# Designing a minibinder for ribosomal RNA large subunit methyltransferase H

The target is bacterial ribosomal RNA large subunit methyltransferase H.

Target sequence: MEFDPQRFNGKFVKIEVLGSGTGAPDWVSTGFEVYQKRLPPECRLLLTECPIAKRKKGARAEDYRNAEAEQFTRLLKPSAYVIALDKSGTQIETEALSMRLEKWMMEYPLVQIMIGGPDGLSSAVLRRANWIMSLSTFTFPHFLVRILIAEQIYRAWSVLKNHPYHK

Starting binder sequence: DDDDEDEEELEEFIATLKYFLAISPDGISPDLMEVLAGAYVMVMKKHPGGNPELLEEARELFEAILERWRRSR

The two are predicted to dock like this:
Amino acid sequence: MEFDPQRFNGKFVKIEVLGSGTGAPDWVSTGFEVYQKRLPPECRLLLTECPIAKRKKGARAEDYRNAEAEQFTRLLKPSAYVIALDKSGTQIETEALSMRLEKWMMEYPLVQIMIGGPDGLSSAVLRRANWIMSLSTFTFPHFLVRILIAEQIYRAWSVLKNHPYHK
Amino acid sequence: DDDDEDEEELEEFIATLKYFLAISPDGISPDLMEVLAGAYVMVMKKHPGGNPELLEEARELFEAILERWRRSR
């Protein structure tokens, strides 16, 4: 992982989405890649899949969240700006997200966005996050969230660069 | 069973379609609509022998989303 901030006037960020669940359907990966491929080198979008706890009869949602938290803890970097996607988080409009993206490009070489499994993120993982963001008050299929966040990042970048996509 | 995995993927895609039908069509950019249409084609091609009721539901939902979206344009 070598980058040269001087190459991009010091404005550079890698955004790594940490998505719970391996083996997402092909249409999910294809949808994510649509936006991933459009983003320029200075705003690079990546997806890392995290193993999900197998759901078993009689187990509590908290047990699944805690098992999955260990996977996130292993992947989070100390220097990253960490975002948790959770329904308890703050909803944000595209222009505000664009302003945050610009700040990240100046201040953080790595942003990591956590997407929990069906039962959400543990409180321990939420406490590690620098910001807890909500995409909607609706409950999503958890794989769909990968496409939605990719689209929101691209839309925010488009606003920052005054591209027509955001219209 | 193999049928269970196929139904699980189809049910998950149906949930995705229900989400898109529930939101304002103004929130669906042309590019996002293309992503959804591509996903629909991929799913329908992958499950030609799948549960006919689920396949019909997916088709009806996608057509409804597309119709509402086109009206909003």

All structures and binding effects described here come from computation, and none is an experimental measurement.

1. What happens with Glu9Asp, in the binder's first helix? Predicted affinity falls. Glu9 rests against the target's Pro25, whereas aspartate, with the same charge and a shorter chain, only grazes it. The lost reach may explain the difference. The starting design remains the reference.

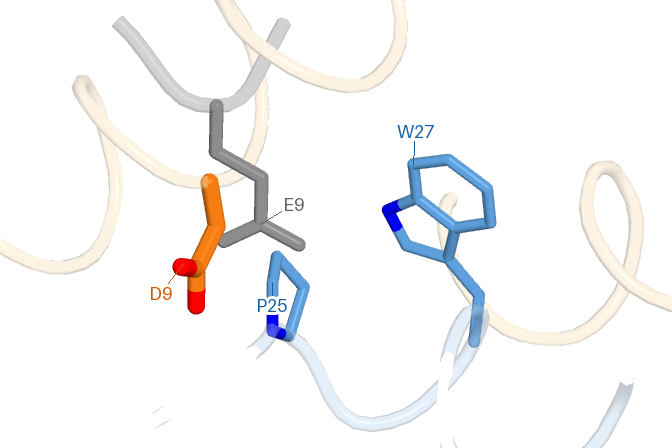
Glu9Asp beside the target's Pro25 and Trp27, with the old side chain gray, the new one orange and target residues blue. Throughout, dashed lines are the polar contacts of just the one model drawn; the text follows the consensus of the predictions, so the two can differ.

2. How does Phe13His fare, one turn along the same helix? It brings a large predicted loss, and the variant cannot be placed on the target with confidence. Phe13 lies against the target's Trp27. Histidine is smaller and more polar, so it is probably a poorer partner for the broad face of a tryptophan.

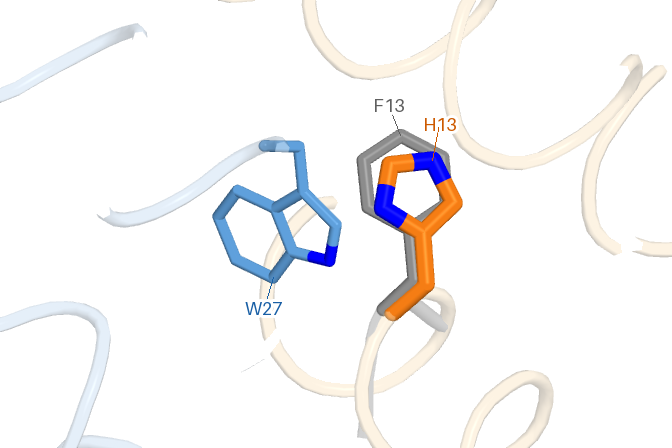
Phe13His near the target's Trp27, with the variant overlaid on the reference pose.

3. What does Glu7Ile do in the first helix? This variant ranks higher and becomes the reference. Neither side chain has a lasting contact with the target. Elsewhere, the binder's Ser29 and Asp31 stop nestling against the target's Tyr165 and Arg38, respectively, and its Leu32 loses a backbone hydrogen bond to the target's Tyr35. These changes do not explain the gain.

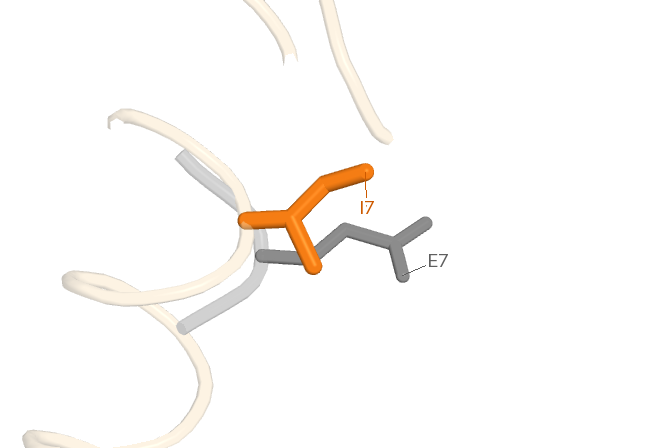
Glu7Ile, with no target residue near enough to show.

4. What comes of combining Glu9Asp, Gly49Asp and Glu60Arg? The variant is predicted to bind far worse, and no reliable complex emerges. Only Glu9 touches the target in the reference, at Pro25; Gly49 is in a binder loop and Glu60 in the third helix. Replacing a flexible loop glycine could strain the fold, but the effects cannot be separated.

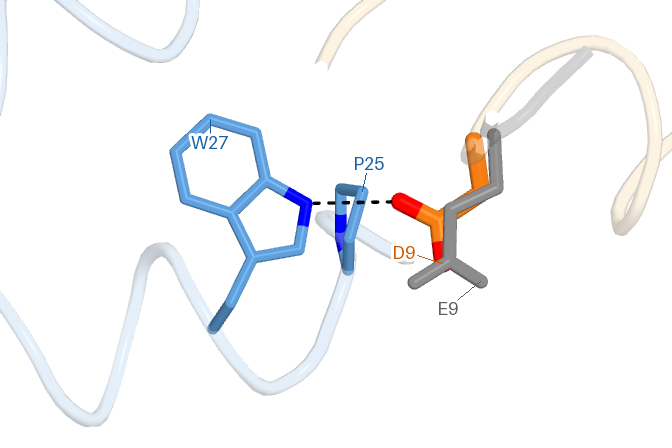
Glu9Asp with the target's Pro25 and Trp27.

5. How do Glu11Lys, Thr16Ser and Glu67Arg work together? Predicted affinity rises, and all three pass into the new reference. Ser16, in the first helix, keeps threonine's contacts with the target's Trp27 and Leu144, so the methyl group seems dispensable. Positions 11 and 67 stay clear of the target while turning from negative to positive. That may ease repulsion within a very acidic binder, though no one substitution can be credited.

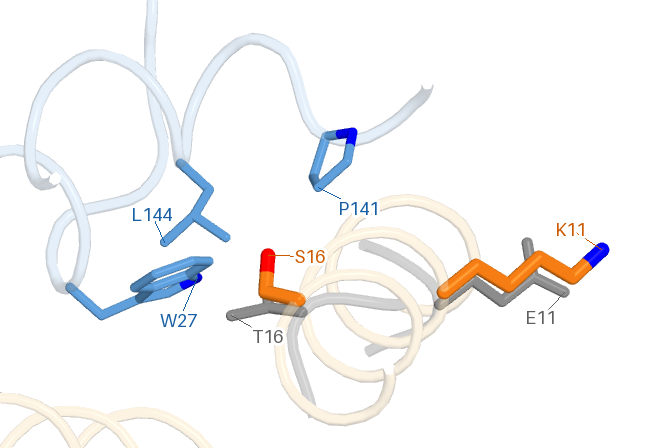
Thr16Ser and Glu11Lys, shown with the target's Trp27, Pro141 and Leu144.

6. What about Asp3Glu, Glu5Arg and Glu9Asp, all early in the first helix? The ranking is essentially unchanged, so the reference stays. Position 3 remains out of contact, Arg5 brushes the target's Gly23, and Asp9 again only skims its Pro25. The binder's Glu12 also settles against the target's Phe143. Small gains may be offsetting the shorter side chain at position 9.

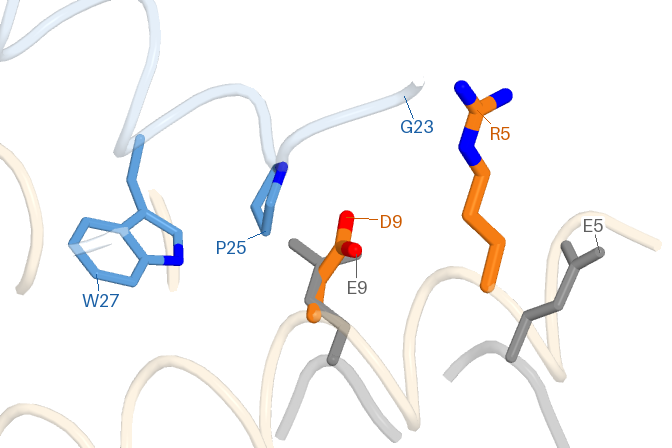
Glu9Asp and Glu5Arg near the target's Gly23, Pro25 and Trp27.

7. Where do Phe13Met, Val35Met and Ala39Phe lead? To a predicted loss. Met13 keeps the target's Trp27 and reaches Pro141. In the second helix, Met35 trades the target's Val34 and Tyr35 for Ile147, while Phe39 meets Trp27 as alanine did. The binder shifts, gaining contacts around the target's Phe140 and Pro141, but its Ser16 and Tyr19 leave Leu144 and its Glu9 leaves Pro25. Added bulk on the second helix may be levering it out of place.

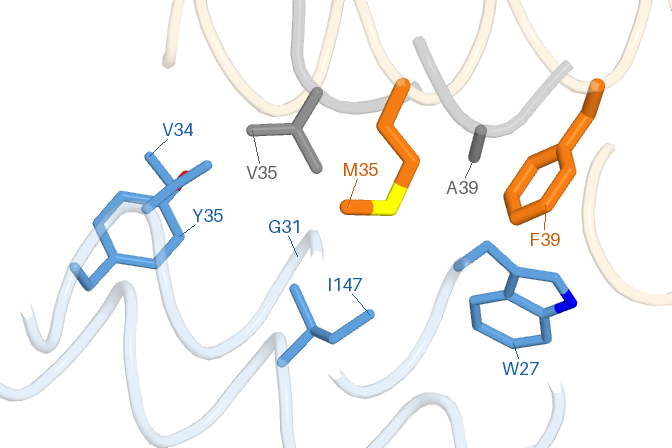
Val35Met and Ala39Phe among the target's Trp27, Gly31, Val34, Tyr35 and Ile147.

8. And Phe13Met by itself? It is expected to hurt. Methionine still touches the target's Trp27, and the binder's Phe20 picks up the target's Leu148. Keeping the contact is apparently not enough: a flexible chain probably covers the tryptophan less well than a flat, nonpolar ring.

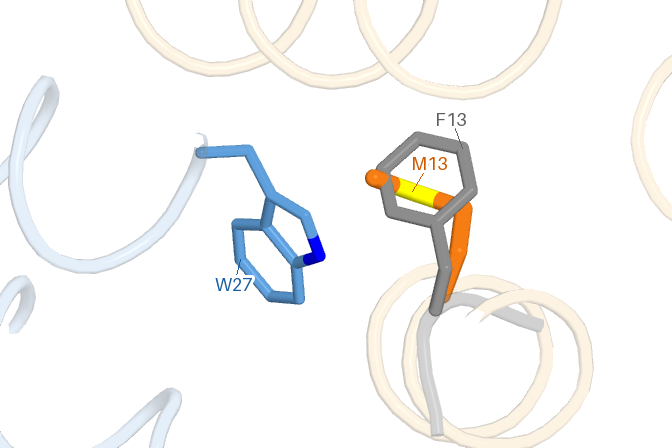
Phe13Met next to the target's Trp27.

9. What is the effect of Glu12Ser, Ala39Lys and Met42Leu? Predicted affinity drops sharply, leaving the binder's position uncertain. In the reference, Glu12 only grazes the target's His142 and Phe143, but Ala39 sits against its Trp27 and Met42 spans its Asp26, Trp27 and Thr30. A long, charged lysine in alanine's place is a plausible culprit, although branched leucine may also fit less well than methionine.

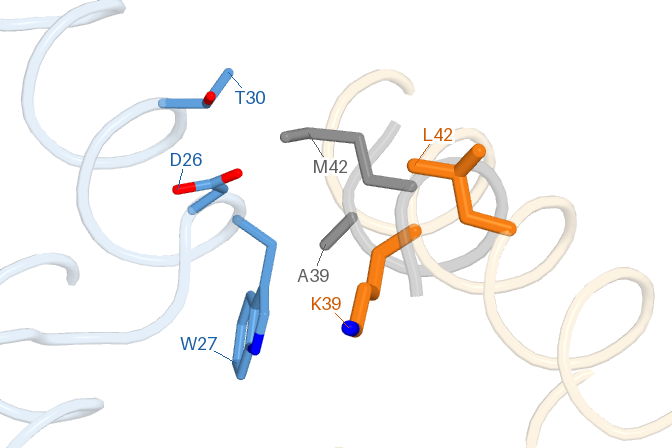
Met42Leu and Ala39Lys by the target's Asp26, Trp27 and Thr30.

10. How does the binder respond to Glu9Asp, Glu12Arg and Leu32Glu? It ranks much lower, with no trustworthy model of the complex. Leu32, in the second helix, lightly touches the target's Tyr35 and Ile147 in the reference. Glutamate would bring a charge to that largely nonpolar spot, near the target's acidic Glu151. That looks unfavorable, but the two first-helix substitutions may contribute.

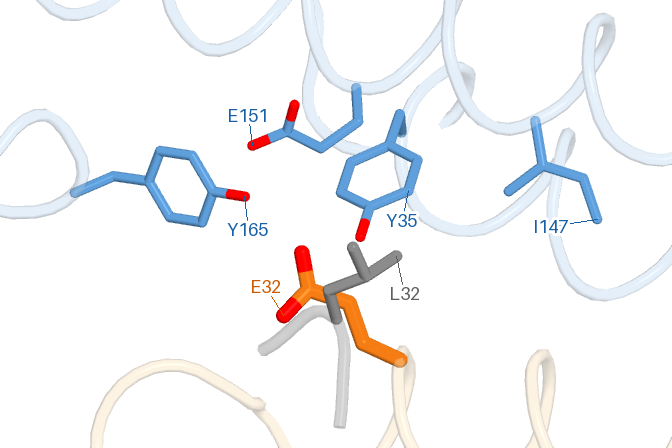
Leu32Glu with the target's Tyr35, Ile147, Glu151 and Tyr165.

11. What follows from Leu21Val, Pro30Glu and Leu36Ile? A large predicted loss, and the binding arrangement becomes unclear. None of the original residues holds a lasting contact with the target, so the interface offers no explanation. Valine and isoleucine suit helices less well than leucine, and Pro30 starts the second helix, so the binder's own fold may be affected.

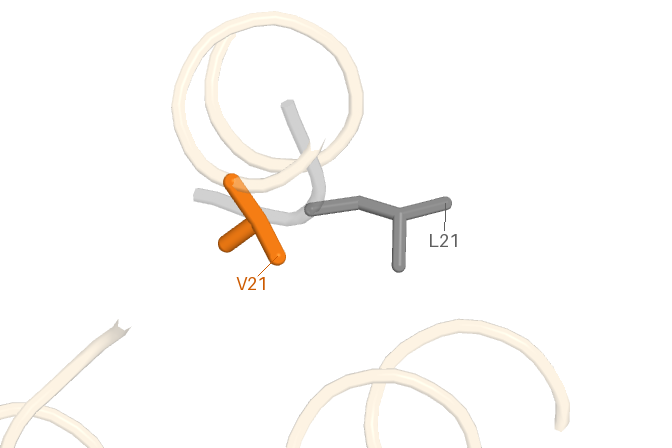
Leu21Val overlaid on the reference pose, with no target residue within drawing range.

12. How do Glu9Arg, Leu32Ile and Val35Met turn out? The variant is predicted to bind far worse. Arg9 keeps the target's Pro25 and adds a hydrogen bond to its Gly23 backbone, while Ile32 only brushes its Tyr35. Met35 again abandons the target's Val34 and Tyr35, this time for Gly31 and Ile147. Both variants with Met35 rank lower, which suggests that compact valine fits better, though neither isolates it.

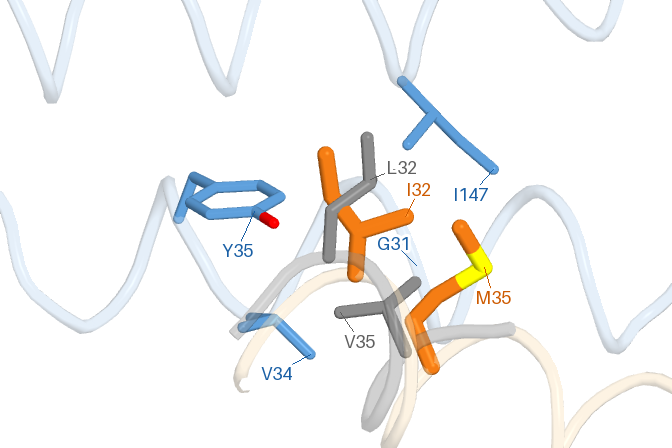
Val35Met and Leu32Ile near the target's Gly31, Val34, Tyr35 and Ile147.

13. What if the first helix takes Glu9His, Glu12Gln and Phe13Glu? Predicted affinity falls steeply, and the contacts can no longer be modelled with confidence. Phe13Glu puts a charge where a nonpolar ring covered the target's Trp27. Given the results with histidine and methionine there, it is the likeliest cause, though the other two are not tested separately.

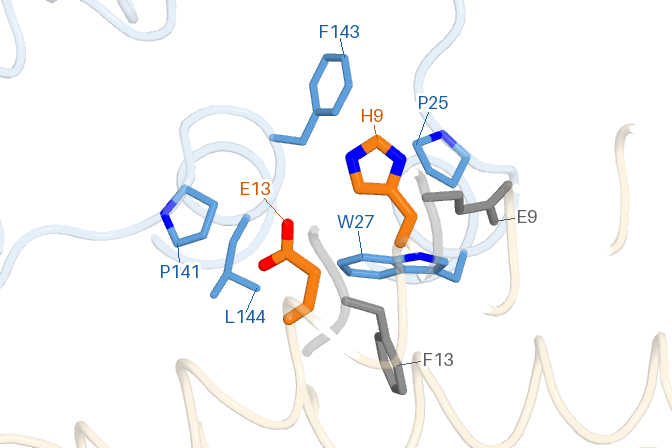
Phe13Glu and Glu9His with the target's Pro25, Trp27, Pro141, Phe143 and Leu144.

14. What do Glu5Arg, Phe20Leu and Asp26Arg bring? A predicted gain, making this variant the reference. Leu20, in the first helix, keeps phenylalanine's contact with the target's Leu144, and neither arginine engages the target steadily. The neighboring binder residue, Tyr19, gains a hydrogen bond to the target's Ser136 and contacts with Thr139 and Pro141. The smaller leucine may let Tyr19 settle into that loop, although the charge reversals could also matter.

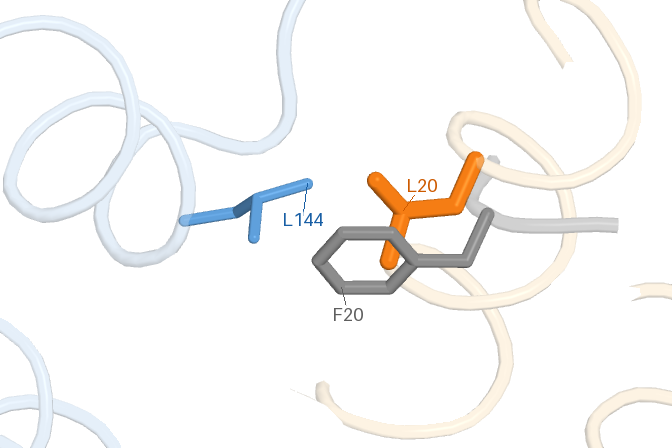
Phe20Leu beside the target's Leu144.

15. How does a variant with Glu9Asp, Phe13Leu and Ala64Glu compare? It ranks lower. Asp9 and Leu13 still meet the target's Pro25 and Trp27, respectively, and position 64, in the third helix, stays out of contact. The binder's Lys46 gains a salt bridge to the target's Asp26, but its Tyr19 and Leu32 both lose the target's Leu148. That lost packing, or the missing ring at position 13, may outweigh the new charge pair.

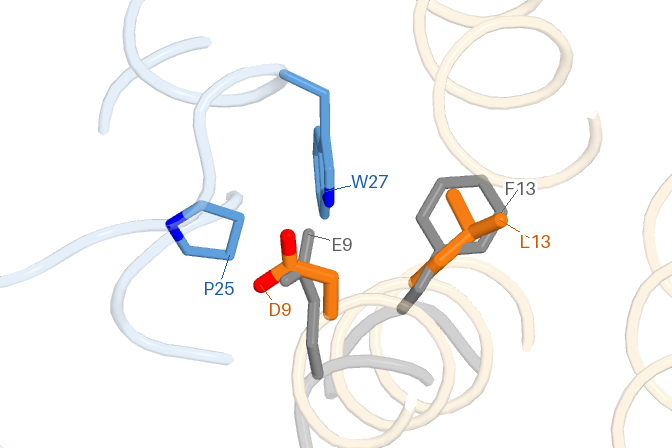
Glu9Asp and Phe13Leu against the target's Pro25 and Trp27.

16. What results from Glu12Gln, Ser16Ile and Met42Tyr? Together they are expected to hurt badly. Tyr42 keeps methionine's partners, but Gln12 moves from the target's Phe143 to Pro25, and Ile16 exchanges its Leu144 for Pro141. The binder shifts, and its Tyr19 loses the target's Ser136, Phe138 and Leu144, despite a new hydrogen bond to the Thr139 backbone. The binder's Glu9 and Asp31 also approach like charges, the target's Asp26 and Glu151. The larger side chains at 16 and 42 may be forcing this move.

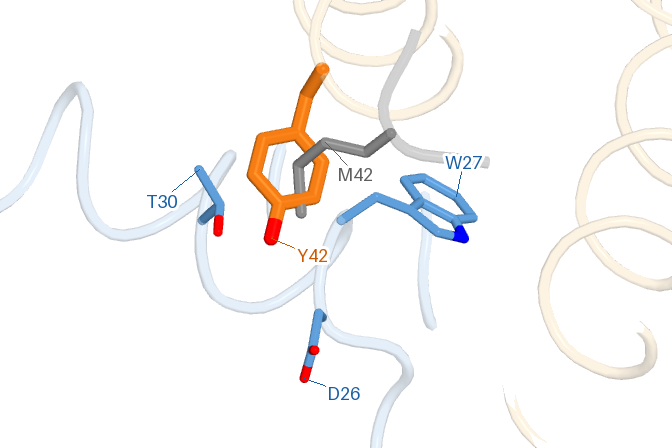
Met42Tyr with the target's Asp26, Trp27 and Thr30.

17. What happens with Phe13Met, Tyr19Ile and Asp31Tyr? The predicted loss is large. Met13 stays on the target's Trp27, but Ile19 retains only Phe140 from tyrosine's broad set of partners. In the second helix, Asp31 had a hydrogen bond to the target's Tyr35 and a salt bridge to its Arg38, and Tyr31 merely skims both. Either loss could add to the cost already seen for Met13.

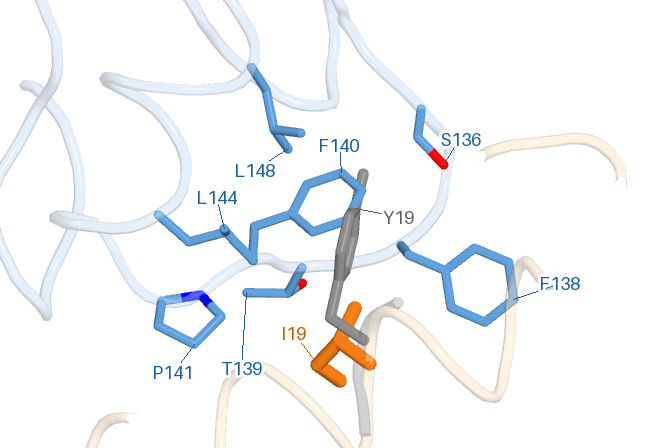
Tyr19Ile among the target's Ser136, Phe138, Thr139, Phe140, Pro141, Leu144 and Leu148.

18. What about Glu12Arg, Tyr19Phe and Asp31His? This variant is predicted to bind worse. Arg12 still lies against the target's Phe143. Phe19 keeps much of tyrosine's packing, but loses the target's Thr139 and Leu148 and, lacking a hydroxyl, the hydrogen bond to Ser136. His31 replaces the salt bridge to the target's Arg38 with a hydrogen bond and lets go of its Tyr35. The milder loss than in variant 17 fits a preference for a ring at position 19, though other substitutions differ too.

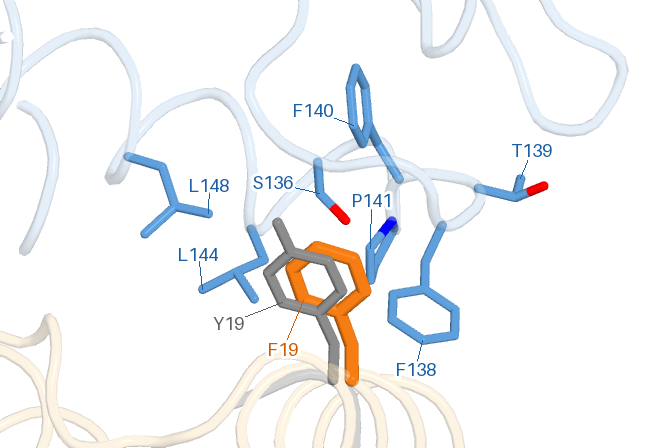
Tyr19Phe with the target's Ser136, Phe138, Thr139, Phe140, Pro141, Leu144 and Leu148.

The best design overall is variant 14, which carries Glu5Arg, Glu7Ile, Glu11Lys, Thr16Ser, Phe20Leu, Asp26Arg and Glu67Arg. It ranks far higher than the start, and its interface is predicted with confidence.

Final binder sequence: DDDDRDIEELKEFIASLKYLLAISPRGISPDLMEVLAGAYVMVMKKHPGGNPELLEEARELFEAILRRWRRSR

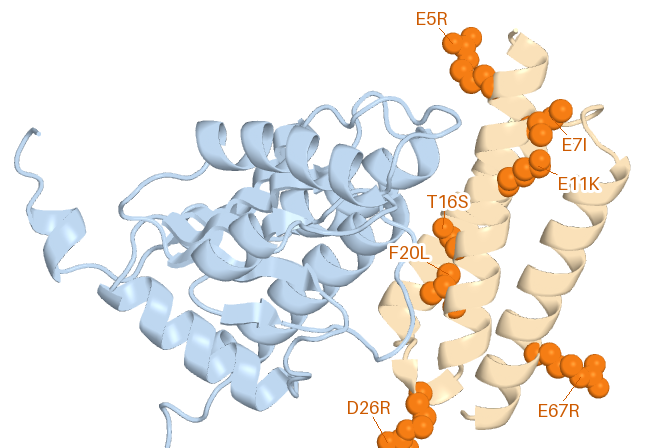
The final complex, with the target pale blue, the binder pale orange and the side chains that differ from the start as orange spheres.

What does this target want from a binder? The predictions favor nonpolar cover for its Trp27, supplied by the binder's Phe13, Ala39, Met42 and Val43. The evidence is clearest at position 13, where phenylalanine outranks both histidine and methionine. Small serine or threonine fits at position 16, between the target's Trp27 and Leu144. Tyrosine is favored at 19, where its ring meets the target's Phe138 to Pro141 loop, Leu144 and Leu148, and its hydroxyl can bond to Ser136. Leu20 and Ile23 extend that nonpolar surface.

On the second helix, the predictions favor Asp31 for the target's Tyr35 and Arg38, Leu32 near its Leu148, and compact Val35 against its Val34 and Tyr35. On the first, Glu9 is preferred to aspartate beside the target's Pro25. Every gain includes the replacement of acidic residues outside the interface, though the contacts do not show why that might help.

The predictions argue against polar side chains at 13 and, less firmly because these changes come in groups, against charge at 32 or 39, extra bulk at 16, 35, 39 or 42, and giving up Tyr19 or Asp31.